The starting design is a 74-residue helical minibinder that rests its first two helices against a biotin/lipoyl-containing protein from Desulfobulbus.

Target: MNAISRYKVTVDGITYHVQVEDETGEVSEVRRSDQPAAEGGASGKTVEVRTHLPGNIYEVLCAEGDRVKKGETVVILEAMKMESPIYATEDGVVKSVEVSKGQTVTAGQVLVTLG

Starting binder: SPLERAVKRVKRIIENHLEENREEILALSEENVDELFKVMEEYYKRKLSPIEAKIAKEILEVKKEEVKKEIRSQ

A model of the two together, with the target as the first chain:
């Protein structure tokens, strides 16, 4: 069973996603971003990631500019004596982080926005 | 039997958990009750053995409907 390693490499303002198989060091996939996140606000859509439960922010696991995948944990909420992961609802780039560790939140409150 | 004891134990755990948070739970909308019980199911999957987690899933479904009925009667 071979391990696959994934890297981000930024060259001249362009970020490449590189996938390397460990056994040979051979590059199996190179993908180019035509617009760096800092340069583009090309997306016209903002996706709001909200909590459905009131509680306290236990931890924030993302930052503005991070690329996230649908299902990736972006925040951990403490609600009703349970640590509850809050997941990105869509693929995207974190546009803003609206909360901080230790903050009290209400049901329906926006935690993170994706662009 | 060992299964009966497991059911009683898991039921007690869930009932205590709900009672400790009763005021907050009864203030939720029914949609948010659905979300709460999804979160509880995932929480118990992480905290309990596989057999106990299956028991918890069944108990949580019953308790969810009881909570919704109580919210409606307020």

From helix 1, binder His17 hydrogen-bonds to the backbone of target Met80, and binder Glu20 forms a salt bridge with target Lys81. The binder's Asn21, Ile25, Leu28 and Leu36 gather around target Met80, in a loop, while its His17, Val39, Met40 and Tyr43 meet target Met82, on the adjoining strand. Helix 2 also lies against target His52 and Leu53, with binder Asn32 and Arg46 hydrogen-bonding to the backbones of target His52 and Glu83, respectively. All structures and binding changes here are computational predictions, not observations.

What happens when the binder takes p.Asn21Thr and p.Tyr43Ile? Computed binding goes down sharply. The original residues touch target Met80 and Met82, respectively, and the mutant cannot be placed reliably. Side chains that branch close to the backbone may reach these methionines poorly, but neither mutation is tested alone.

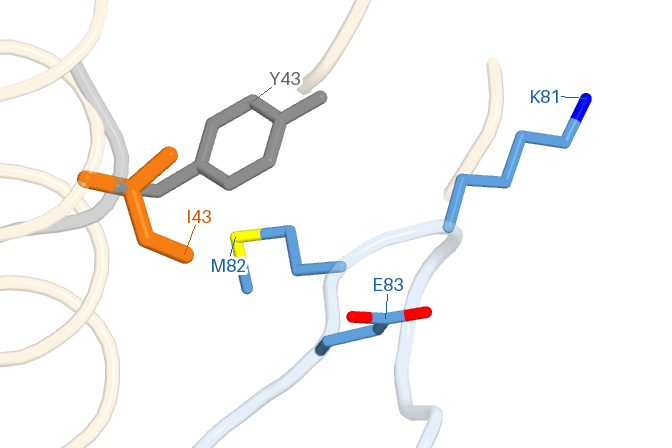
The p.Tyr43Ile site, with the old side chain gray, the new one orange, and target Lys81, Met82 and Glu83 blue. Each close-up shows one of several predicted models, with close polar atoms joined by dashes; the text follows the consensus of the predictions, so the two can differ.

How do p.Glu20Tyr and p.Asn32His fare? The mutant comes out behind the starting design in the prediction. Binder Tyr20 leans on target Lys81 without a salt bridge, and binder His32 only grazes target His52, losing the backbone hydrogen bond. These losses may outweigh a new bond from binder Asn21 to the backbone of target Met80.

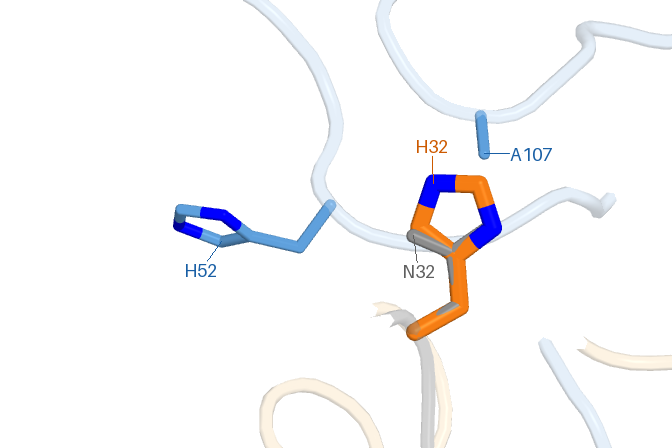
The p.Asn32His site near target His52 and Ala107, with the old binder laid onto the new pose.

What about p.His17Phe with p.Met40Leu? The predicted loss is large, and no dependable arrangement emerges. Both original residues touch target Met82, and phenylalanine cannot reproduce the histidine's hydrogen bond to target Met80. That may contribute, as may the altered shape at binder position 40.

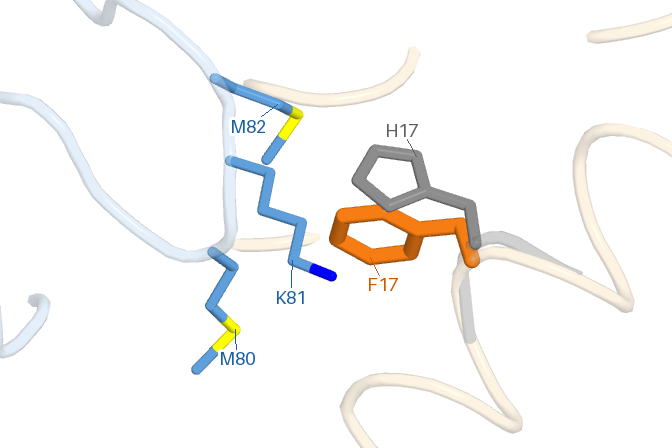
The p.His17Phe site by target Met80, Lys81 and Met82, with the mutant laid onto the earlier pose.

What do p.Asn32Gln and p.Lys45Gly do in helix 2? This mutant badly underperforms in silico, and its placement is uncertain. Binder Asn32 originally bonds to target His52, whereas binder Lys45 has no lasting contact. Glycine may loosen the helix, though the pair leaves the cause open.

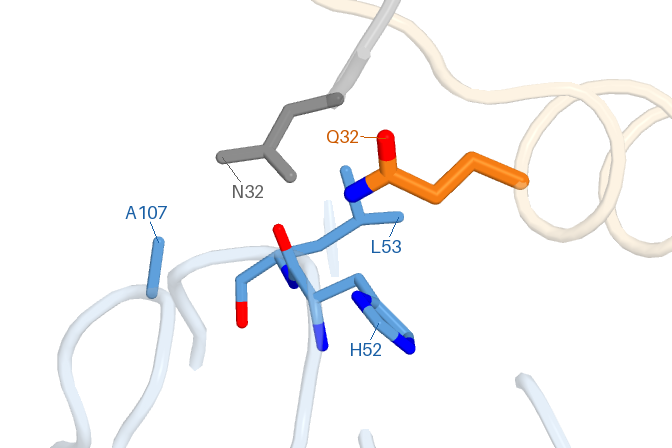
The p.Asn32Gln site by target His52, Leu53 and Ala107, with the mutant laid onto the earlier pose.

How does the binder respond to p.Leu36Glu and p.Arg46Trp? It is far less likely to bind, by the model, which finds no convincing pose. Glutamate puts a charge where leucine sits against the greasy target Leu53 and Met80, and tryptophan replaces the arginine that bonds to target Glu83. Either could be costly.

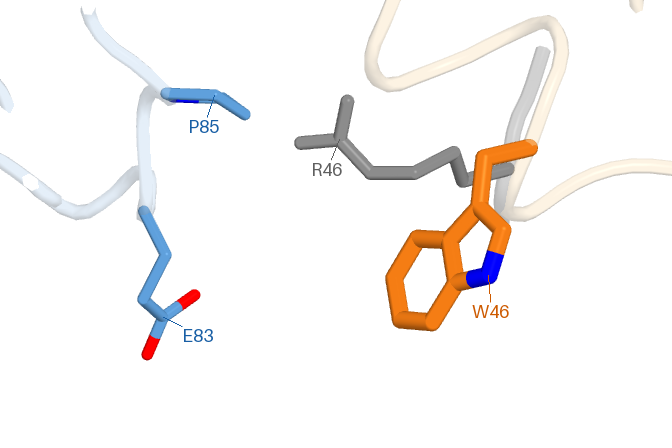
The p.Arg46Trp site by target Glu83 and Pro85, with the mutant laid onto the earlier pose.

What follows from p.Glu24Trp and p.Asn32Gln? Computed binding goes up, making this the best design so far, and both mutations carry forward. In helix 1, binder Glu24 only brushes target Met80, but tryptophan spreads across target Pro54, Ala79 and Met80. Binder Gln32 gives up the backbone bond to target His52, so covering that nonpolar patch seems the likelier source of the gain.

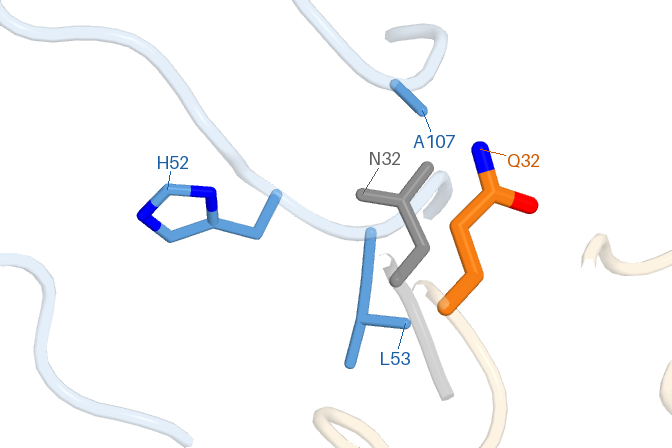
The p.Asn32Gln site beside target His52, Leu53 and Ala107.

Where do p.His17Gln and p.Asn21Lys leave this new design? They bring a predicted loss. Binder Gln17 keeps the hydrogen bond and both methionine contacts, binder Lys21 still touches target Met80, and binder Glu20 gains a salt bridge with target Lys81. The contacts do not explain the decline.

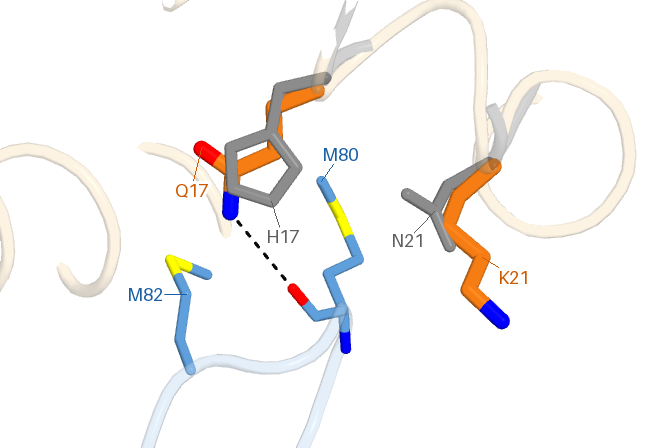
The p.His17Gln and p.Asn21Lys sites with target Met80 and Met82.

What is the effect of p.Lys11Leu and p.Trp24Gln in helix 1? The mutant underperforms in silico. Binder position 11 makes no regular contact either way, while Gln24 merely skims target Met80 and leaves target Pro54 and Ala79. The binder shifts, and its His17 and Met40 stop packing against target Met80, suggesting that the large ring helps seat it.

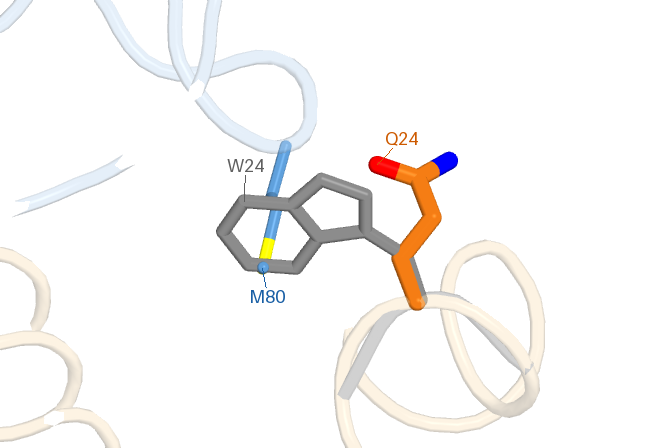
The p.Trp24Gln site near target Met80, with the old binder laid onto the new pose.

How do p.Met40Phe and p.Arg46Ala play out in helix 2? Computed binding drops steeply. Binder Phe40 still touches target Met80 and Met82, but binder Ala46 cannot bond to the backbone of target Glu83. The missing bond is a plausible cause, although a rigid ring may also fit less well than flexible methionine.

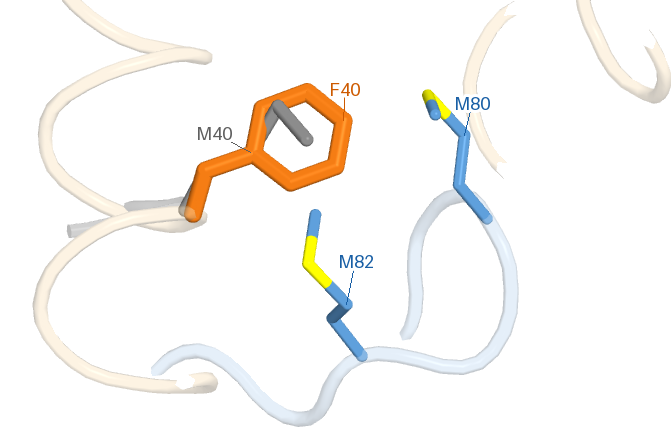
The p.Met40Phe site with target Met80 and Met82.

What comes of p.Asn21Phe and p.Tyr43Gln? The pair falls far behind in the prediction. The binder adopts a different pose, in which neither new residue holds a contact, whereas their predecessors touch target Met80 and Met82. Losing the aromatic ring at binder position 43 may be responsible, but the rearrangement makes blame hard to assign.

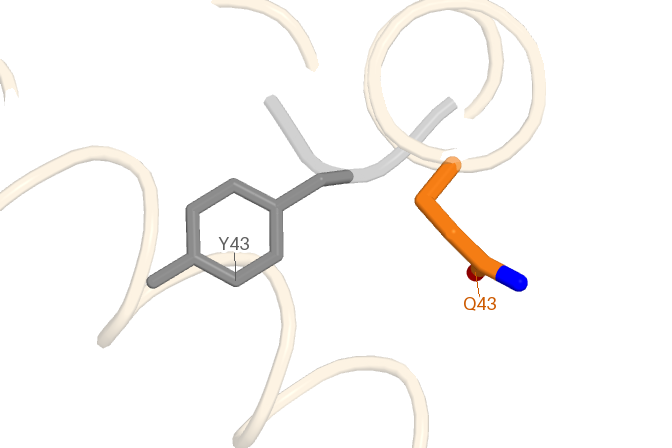
The p.Tyr43Gln site, with the old binder laid onto the new pose and no target residue close enough to draw.

What if helix 2 receives p.Glu35His and p.Tyr43Trp? The mutant outperforms the best design so far in silico, and both mutations stay. Binder His35 retains the contacts with target His52 and Leu53 and adds a hydrogen bond to the former. Binder Trp43 meets target Met82 as tyrosine does, but offers a broader ring. Either change could help.

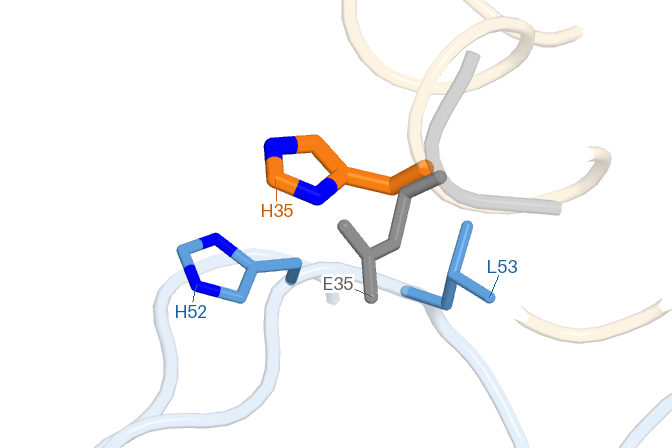
The p.Glu35His site with target His52 and Leu53.

How do p.Trp24Glu and p.Lys54Ala compare? This mutant is less likely to bind, by the model. Binder position 54, in helix 3, has no persistent contact before or after. Binder Glu24 reaches target Met80 but not Pro54 or Ala79, the pose shifts, and binder His35 loses its hydrogen bond. Again, the tryptophan appears to steady the interface.

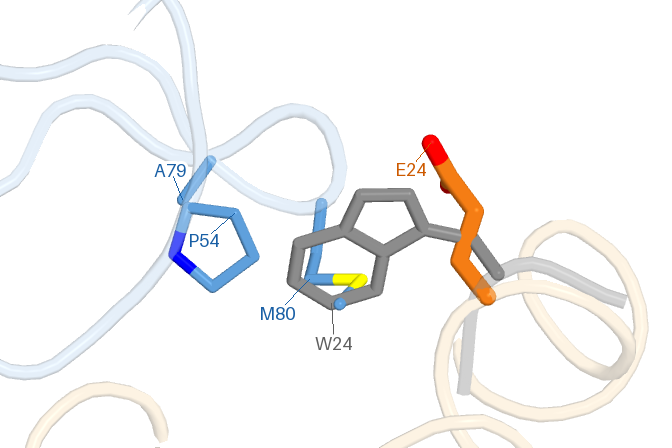
The p.Trp24Glu site with target Pro54, Ala79 and Met80.

What does pairing p.Asn21Phe with p.Val39Asn yield? A predicted gain, so both join the best design so far. Binder Phe21 extends its position's contact from target Met80 to Lys81, and binder Glu20 gains a salt bridge to that lysine. Binder Asn39 keeps valine's contact with target Ser84 but leaves target Met82, and binder His35 loses its hydrogen bond. The added packing may outweigh these losses. Since binder Phe21 also appears in an earlier predicted loss, its surroundings seem to matter.

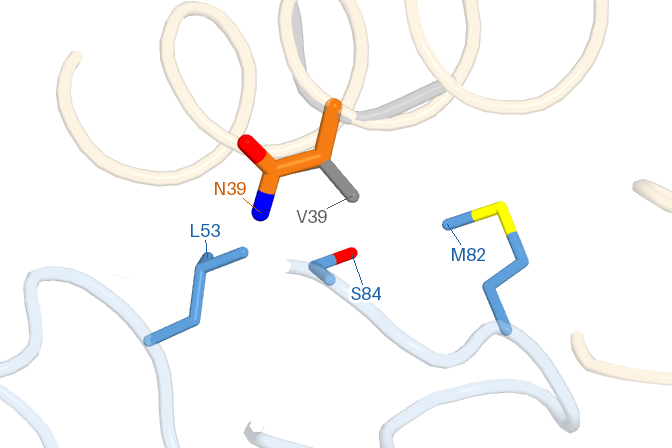
The p.Val39Asn site near target Leu53, Met82 and Ser84, with the old binder laid onto the new pose.

What happens when p.Gln32Asn and p.Trp43Tyr restore two starting residues? Computed binding goes down. Binder position 32 only grazes the target in either form. Binder Trp43 by now touches target Met82 and Glu83, whereas tyrosine reaches only the methionine, which suggests that the larger ring is useful.

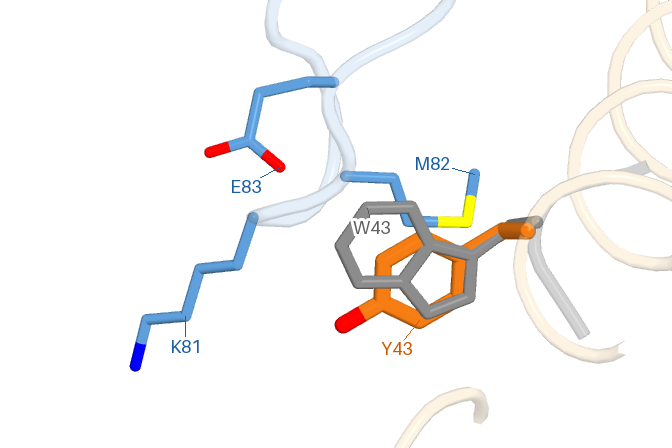
The p.Trp43Tyr site with target Lys81, Met82 and Glu83.

What about p.Glu4Asp in helix 1 and p.Lys54Pro in helix 3? The prediction is about level, and neither is kept. Neither binder position engages the target consistently, before or after. Proline often disrupts helices, but no clear cost appears here.

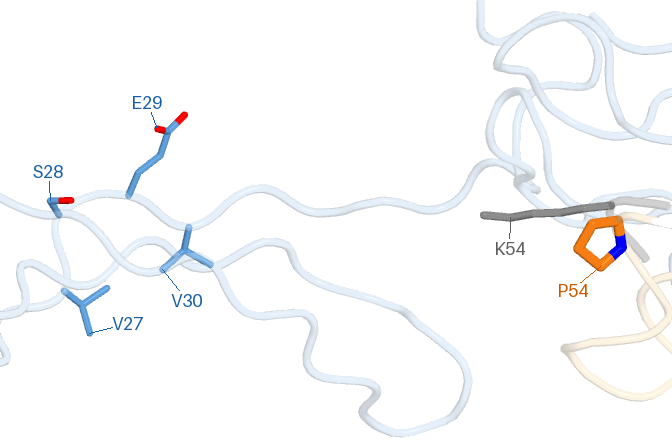
The p.Lys54Pro site with target Val27, Ser28, Glu29 and Val30.

How does the binder fare with p.Glu4Ala and p.Ile55Ala? Computed binding holds roughly steady, so the best design so far stands. These residues in helices 1 and 3 have no stable target contact to lose, and the alanines add none.

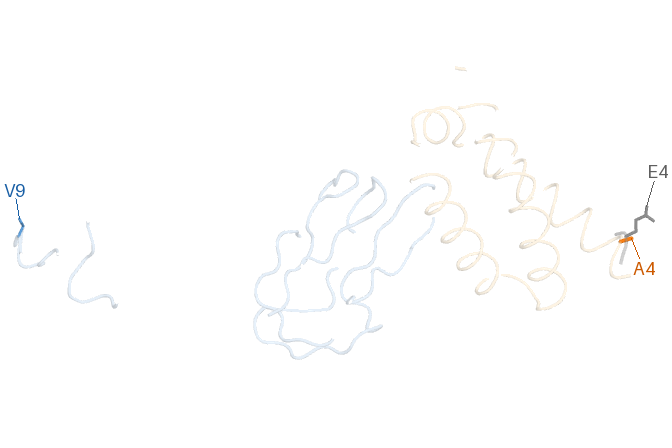
The p.Glu4Ala site with target Val9.

What do p.Glu58Trp and p.Glu61Gln bring to helix 3? The mutant performs about the same in silico and is set aside. Two negative charges disappear, but neither the old nor the new residues settle against the target. A tryptophan seems to need a surface to cover.

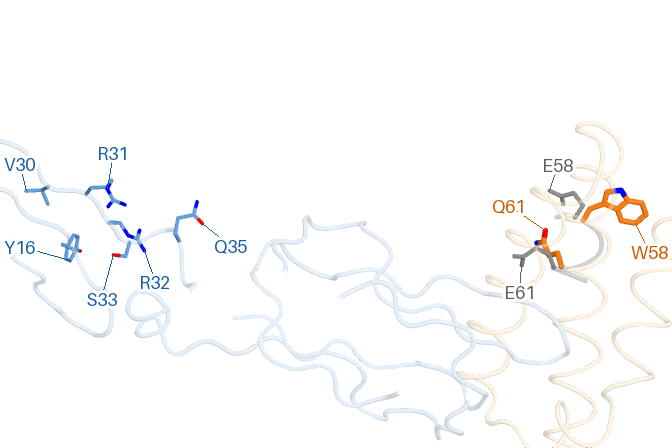
The p.Glu58Trp and p.Glu61Gln sites with target Tyr16, Val30, Arg31, Arg32, Ser33 and Gln35.

Where do p.Val7Phe and p.Val62Ile land? They roughly tie with the best design so far in the prediction and are not adopted. Both enlarge nonpolar side chains, in helices 1 and 3, at positions that remain without sustained target contact.

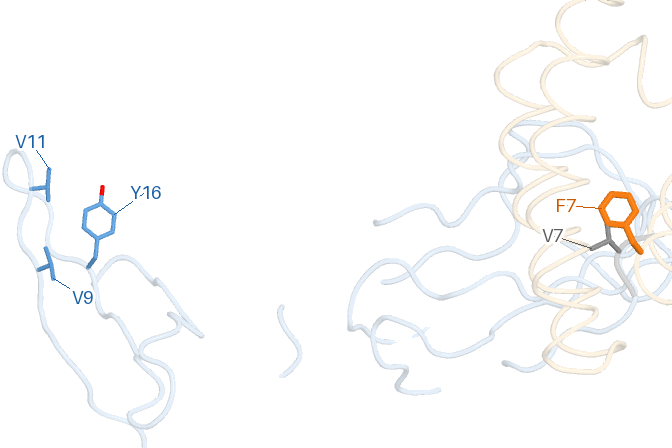
The p.Val7Phe site with target Val9, Val11 and Tyr16.

The overall best design carries p.Asn21Phe, p.Glu24Trp, p.Asn32Gln, p.Glu35His, p.Val39Asn and p.Tyr43Trp. It comes out far ahead of the start in the prediction, with a confidently modelled interface.

Final binder: SPLERAVKRVKRIIENHLEEFREWILALSEEQVDHLFKNMEEWYKRKLSPIEAKIAKEILEVKKEEVKKEIRSQ

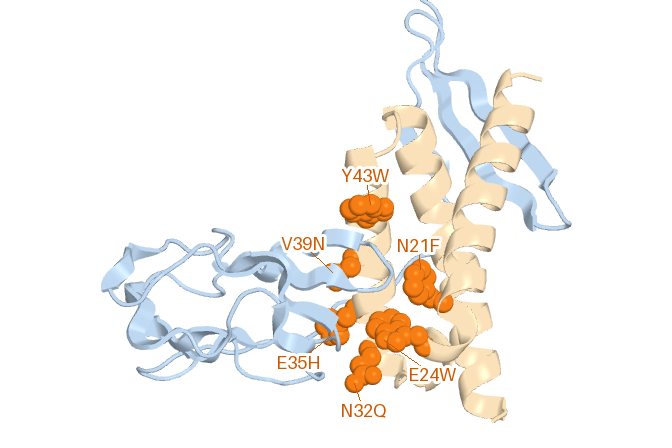
The whole final complex, with the target pale blue, the binder pale orange and side chains that differ from the start as orange spheres.

Against this target, the predictions favor a largely nonpolar cradle around its Met80 and Met82, edged with aromatic rings. The best-supported rings are binder Trp24, over target Pro54, Ala79 and Met80, and binder Trp43, against target Met82 and Glu83. Binder Phe21, Ile25, Leu36 and Met40 complete the cradle, and binder Leu28 touches target Pro54.

Around that core, the favored design keeps polar anchors: binder His17 and Arg46 bond to the backbones of target Met80 and Glu83, and binder Glu20 pairs with target Lys81. It also places binder His35 against target His52 and Leu53, and the small, polar binder Asn39 beside target Ser84. Because the mutations come in pairs, individual preferences remain inferences.

The predictions argue against trading the rings at binder positions 24 and 43 for smaller side chains, putting a charge at 36, replacing the polar anchors or introducing glycine into helix 2. Mutations confined to helix 3 and the beginning of helix 1 make little difference to computed binding, and the predicted gains come from the face that meets the two target methionines and the neighboring His52–Pro54 loop.